The starting design is an 84-residue helical minibinder that rests mainly by its second, third and fourth helices on the target, NADH dehydrogenase [ubiquinone] 1 alpha subcomplex assembly factor 3 from Pteridaceae (possibly a single domain of it). All structures and outcomes here are computed predictions, and none has been measured.

Target sequence: MSRFRNLLRLHGAIANNAAGKRWISLYEQMKLMDKLNEESGRLRFTGYSDTGFNINNIFYEGSIMCHGSLILNWTPMSFKEITSESLSIFELLRPAPELLVLGCGRSVQFPGKDVKDFLRSNGIKLEAVDSRSAVATFNFLNDEGRLVAAAILPFGSES

Starting binder: DFEEVMREKLKEFKERLEKAKTKSEAKRVTFDSQNELIEAVLELFNELKRKGLSTEEAIEVLQESPKLNNLFEYLIEVEREFNQ

Predicted complex (target, then binder):
């Protein structure tokens, strides 16, 4: 509780100290944010449903991206909505993942050339599977310390 | 305009964090604010790319926003305090 109250006092100091100074790169800000979200260790999917996922025992509704320690909402609600633009965050994330595990919903789906070309141009390998397999694959690789990301539709998502 | 959006998000984050009564509530507010920040960044990034800017050019536009940097720094410091 007392450390929590100290956080509330930081807002004025940070805003004043940032006045007029040059910014660190966006890549470095993303990297720092990722590193600092590591409080409970590596991310692990601990459950899933038709509408969302449990990650480290907290429920997140909808489609989810994970990278390092970051958990992010993801906008596609169906496989057909998955485009290179929906994956554009991978141009910004640092470190870049070696592999993206793409969870396509209830069944295996085959990403189009747009998605494949985008990931290849960013040096990211693709593993496209159904969402149940995706959570398992991410957990195994992430637990081993691999630089893996996940972008997963809920199991109940439409094709 | 993007600068105004970032200013508003920082103000809203501070207000929500002030109202949080437990560490769990504060972590959830921070998670929601991280998502909102990243969504706004990607919206502008994608818009700039659609207008023909390269990835590096779009990043430079984003990096010139003082209010974006302020929000990033505040979120990072809040997360650092959670880890101690």
């Amino acid at each position: 509780m007392s450390r929590f109250r100290n956080l509330l006092r930081l807002h004025g100091a940070i805003a004043n100290n940032a006045a007029g100074k040059r910014w660190i790169s966006l890549y470095e800000q993303m990297k720092l944010m990722d590193k600092l979200n590591e409080e409970s260790g590596r991310l692990r999917f601990t459950g899933y449903s038709d509408t969302g996922f449990n990650i480290n025992n907290i429920f997140y509704e909808g489609s989810i991206m994970c990278h390092g320690s970051l958990i992010l909402n993801w906008t596609p609600m169906s496989f057909k909505e998955i485009t290179s633009e929906s994956l554009s965050i991978f141009e910004l994330l640092r470190p870049a993942p070696e592999l993206l595990v793409l969870g396509c919903g209830r069944s295996v789906q085959f990403p189009g050339k747009d998605v494949k070309d985008f990931l290849r141009s960013n040096g990211i390998k693709l593993e496209a599977v159904d969402s149940r397999s995706a959570v398992a694959t991410f957990n195994f690789l992430n637990d081993e310390g691999r630089l893996v990301a996940a972008a997963i539709l809920p199991f109940g998502s439409e094709s | 305009d993007f600068e105004e959006v970032m200013r508003e998000k920082l103000k809203e984050f501070k207000e929500r964090l002030e109202k949080a009564k437990t560490k769990s509530e504060a972590k959830r507010v921070t998670f929601d604010s991280q998502n909102e920040l990243i969504e706004a960044v990607l919206e502008l990034f994608n818009e700039l790319k659609r207008k023909g800017l390269s990835t590096e050019e779009a990043i430079e536009v984003l990096q010139e926003s003082p209010k974006l940097n302020n929000l990033f720094e505040y979120l990072i410091e809040v997360e650092r305090e959670f880890n101690q």

The binder's helix 2 runs from target Y60 and I71, past L72 and N73, to the helix bearing E85 and E91. Helix 3 meets target L26, Y27 and L92, while helix 4 covers target Q29, M30, M33 and L36.

Round 1 tries F72Q in helix 4, where the phenylalanine lies against target L26, Q29, M30 and M33. Predicted binding is weaker. The glutamine finds no lasting partner and the binder shifts, suggesting that this largely hydrophobic patch needs a large nonpolar side chain.

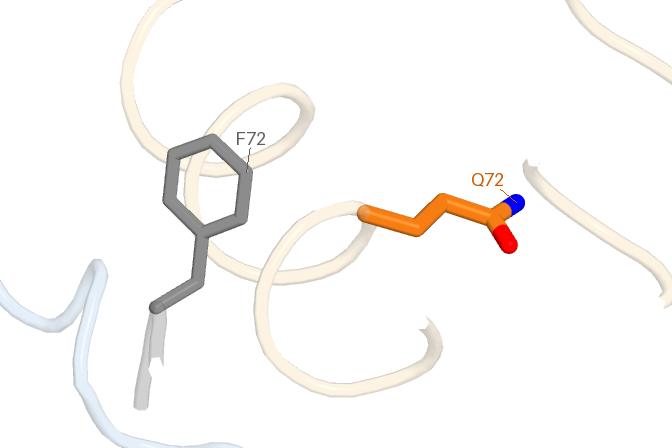
Binder F72Q, with the old side chain in gray and the new in orange; target residues, blue in other close-ups, are too distant to appear. The close-ups each come from a single predicted structure, whose polar contacts are dashed; the discussion ignores those that don't recur across predictions.

Round 2 combines A26V in helix 2 with I76P in helix 4. The alanine touches target F4, and the isoleucine target M33 and L36. The pair ranks worse. The valine meets target L36 in a shifted pose, while the proline has no stable contact. Proline may disturb the helix, though its effect is not isolated.

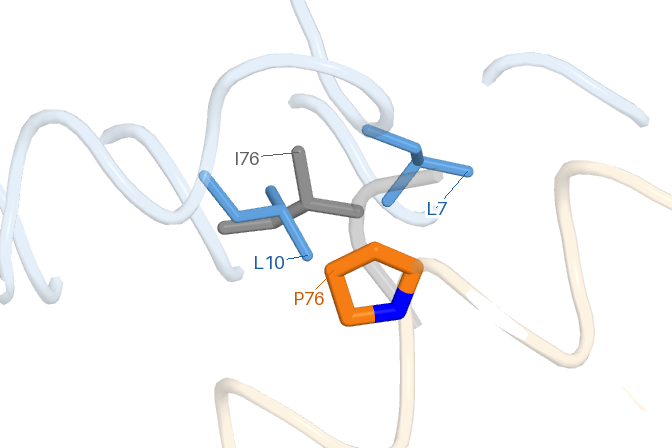
Binder I76P with target L7 and L10, the old binder overlaid on the new pose.

Round 3 makes R50A in helix 2 and T55Y in helix 3. The arginine forms a salt bridge with target E85, and the threonine a hydrogen bond with target E91. The variant is predicted to bind far more weakly. Both interactions disappear, and the tyrosine only grazes target E91, L92 and R94. Releasing both glutamates probably loosens this end of the interface.

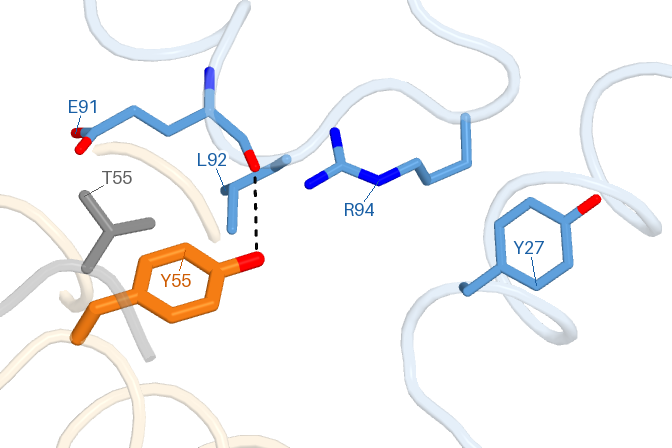
Binder T55Y beside target Y27, E91, L92 and R94.

Round 4 brings Y74I and R80E to helix 4. The tyrosine contacts target L10, H11 and I14, and the arginine brushes target L36. Predicted binding is essentially unchanged, and neither substitution is kept. The isoleucine retains only target H11, while the glutamate settles against L36. New contacts with target F4 and R5 may offset the losses.

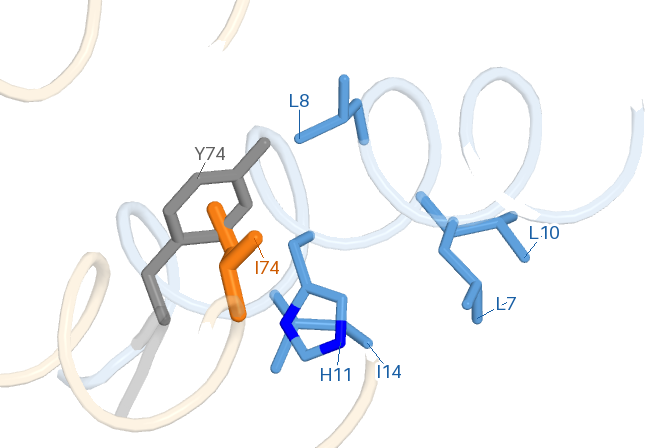
Binder Y74I near target L7, L8, L10, H11 and I14.

Round 5 pairs F31Y in helix 2 with F82K in helix 4. Binder F31 sits on target Y60 and I71, whereas F82 has no regular partner. The predicted effect is negative. The tyrosine keeps those contacts and hydrogen-bonds to the backbone of target N73, but binder F72 leaves target M30 and M33. The shift may cost more than the bond provides.

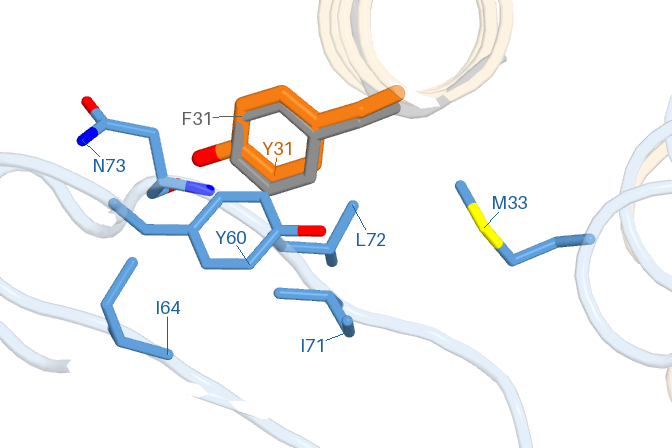
Binder F31Y with target Y60, I71, L72 and N73, overlaid in the new pose.

Round 6 tests N46T and K49R in helix 2. The asparagine touches target E85 and hydrogen-bonds to S88, and the lysine forms a salt bridge with target E91. The design ranks far worse. Arginine preserves the bridge, but threonine engages neither of asparagine's partners, making N46T the likelier cause.

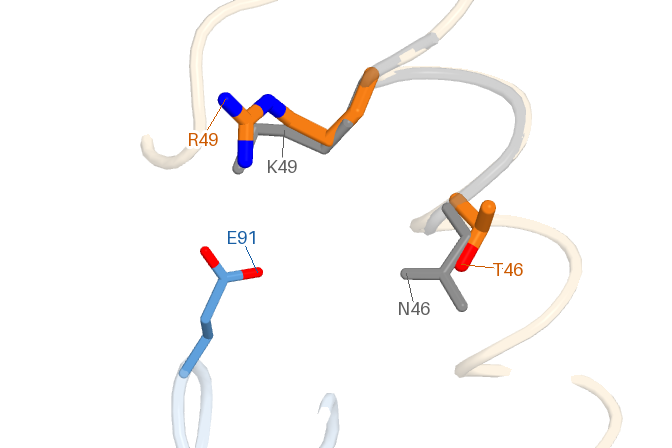
Binder N46T and K49R with target E91, overlaid in the new pose.

Round 7 introduces F31E and E39A in helix 2, replacing the ring on target Y60 and I71 and a glutamate that skims target N73. Predicted binding is much weaker. The binder cannot be placed reliably, so its new contacts are unknown. Putting a charge on a hydrophobic surface is a plausible cause.

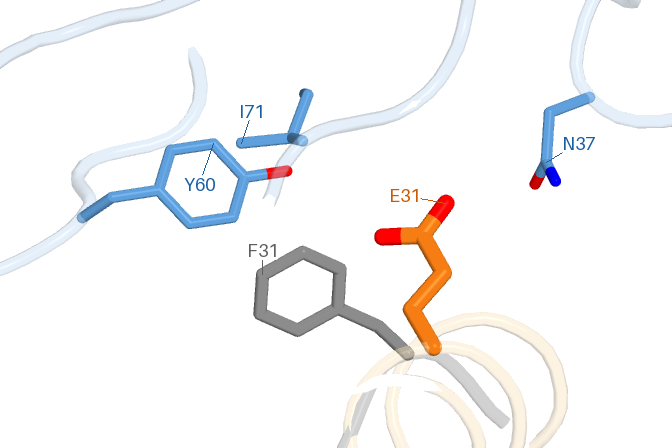
Binder F31E laid onto the earlier pose, with target N37, Y60 and I71.

Round 8 tries Q63N in helix 3, where the glutamine touches target S25 and L26 and hydrogen-bonds to the L26 backbone. The variant is predicted to bind more tightly and becomes the best design so far. Asparagine keeps the bond and the S25 contact, and binder V41 now reaches target L26. The shorter amide may let the helices settle closer.

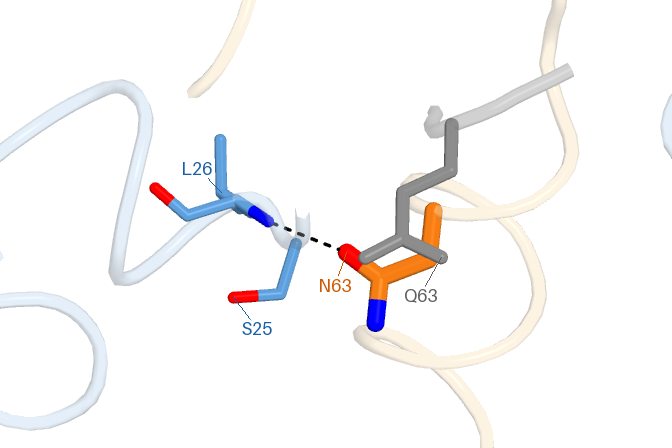
Binder Q63N with target S25 and L26, overlaid in the new pose.

Round 9 adds R28K and R50Y to helix 2 of the Q63N design. Binder R28 lightly touches target F59, and R50 pairs with target E85. The substitutions are predicted to diminish binding. Neither new residue holds a contact, and the missing salt bridge is a likely contributor, as in round 3.

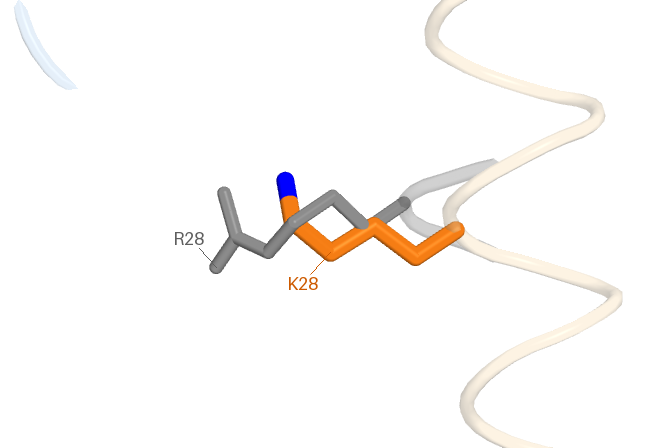
Binder R28K overlaid in the new pose, with no target residue near enough to draw.

Round 10 makes N35F in helix 2. The asparagine lies against target L72 and hydrogen-bonds to the backbones of I71 and N73. The predicted effect is strongly negative. Phenylalanine touches target L72 and N73 but cannot form those bonds, and binder F31 loses target I71. This strand apparently needs a polar partner for its backbone.

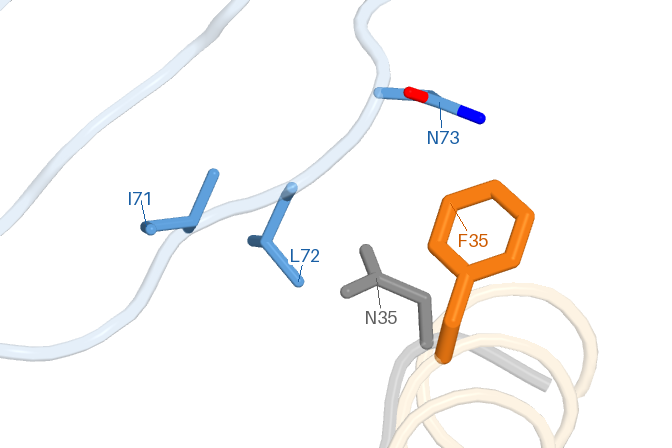
Binder N35F against target I71, L72 and N73.

Round 11 combines I38V in helix 2 with F72V. The isoleucine contacts target M30, M33 and L72, and the phenylalanine shares both methionines while also touching L26 and Q29. The pair ranks far worse. The binder adopts a different pose, with V38 retaining only target L72 and V72 disengaged. Two smaller side chains probably leave the hydrophobic center underfilled.

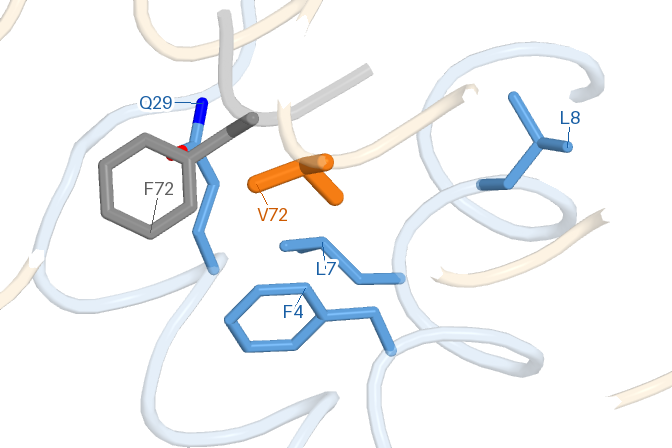
Binder F72V with target F4, L7, L8 and Q29, overlaid in the new pose.

Round 12 replaces the same two methionine-facing residues through I38K and F72A. Predicted binding is weaker. The lysine touches target L72 and I89 and hydrogen-bonds to N73, while the alanine just brushes target I24 and Q29. Both leave the methionines, though the new bonds and binder L37 moving onto target L26 and M30 may soften the loss.

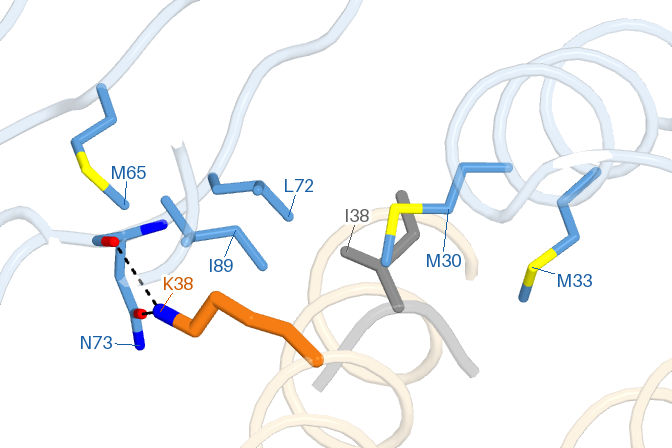
Binder I38K among target M30, M33, L72, N73 and I89.

Round 13 tests E39Q in helix 2 and E64Q in helix 3. In the best design so far, binder E39 hydrogen-bonds to target N73, and E64 has no consistent contact. The pair is predicted to boost binding, and both are carried forward. Binder Q39 bonds to the backbone of target N73, Q64 grazes target L8, A13, A15 and N17, and binder K27 gains a hydrogen bond to target N37. An amide may suit the strand better, or removing negative charge may help; neither substitution is tested alone.

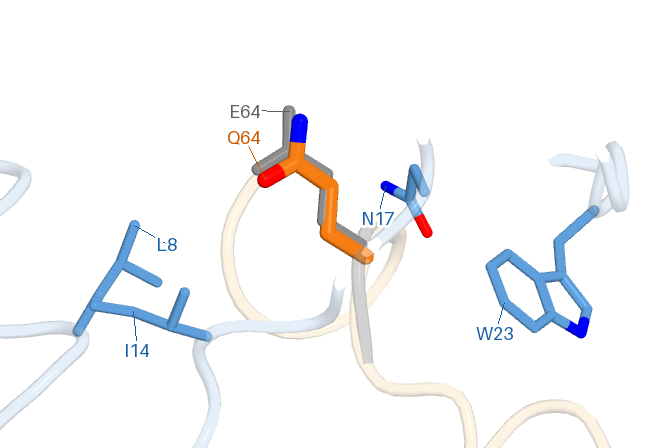
Binder E64Q near target L8, I14, N17 and W23.

Round 14 introduces Q34H in helix 2 and P66L in helix 4. The glutamine rests on target M33 and hydrogen-bonds to N37, and the proline skims target W23. The variant is predicted to bind much more weakly. Histidine keeps only M33, leucine makes just glancing contacts, and binder K27 also releases target N37. Losing the bonds to N37 may explain the drop.

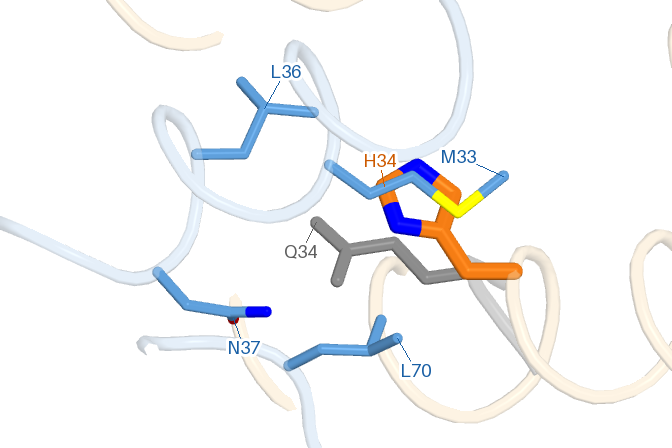
Binder Q34H beside target M33, L36, N37 and L70.

Round 15 tries F45Y in helix 2, where the ring lies against target S88, E91 and L92. It ranks worse. Tyrosine keeps these neighbors and hydrogen-bonds to E91, but binder S24 and K27 leave target I58, and K27 loses target N37. Accommodating the hydroxyl seems to displace the helix's other end.

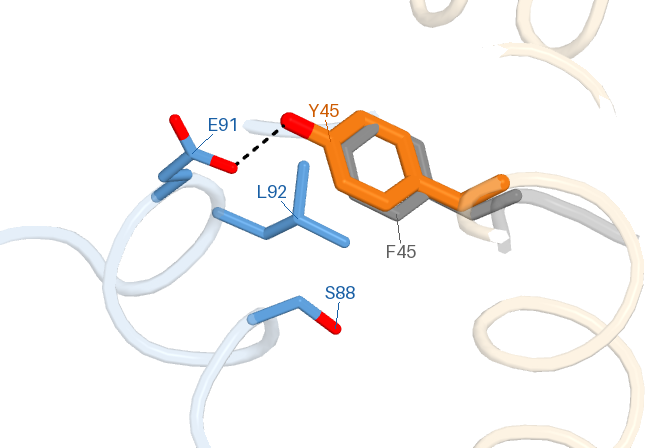
Binder F45Y against target S88, E91 and L92.

The best design overall carries E39Q, Q63N and E64Q and ranks far better than the start: DFEEVMREKLKEFKERLEKAKTKSEAKRVTFDSQNELIQAVLELFNELKRKGLSTEEAIEVLNQSPKLNNLFEYLIEVEREFNQ

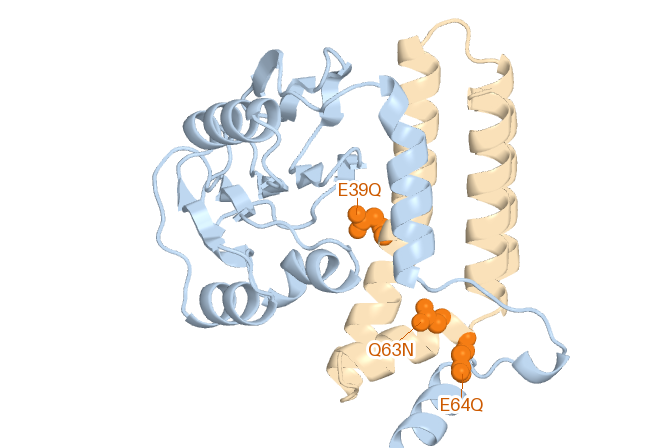
The final complex, with the target in pale blue, the binder in pale orange and the substituted side chains as orange spheres.

The predictions favor a hydrophobic center, with binder I38 and F72 covering target M30 and M33, flanked by phenylalanines at binder positions 31 and 45. They favor amides facing the target's backbone: binder N35, probably with Q39, at target I71 to N73, and the short N63 at target L26. Paired substitutions also suggest keeping binder Q34 for target N37, N46 for target S88, R50 for target E85, T55 for target E91 and I76 for target L36. The predictions disfavor small or polar residues in the center, an aromatic at position 35, and probably a charge at 31 or proline at 76. They also argue against tyrosine at 45, and perhaps at 31, where an extra hydrogen bond comes with lost contacts elsewhere.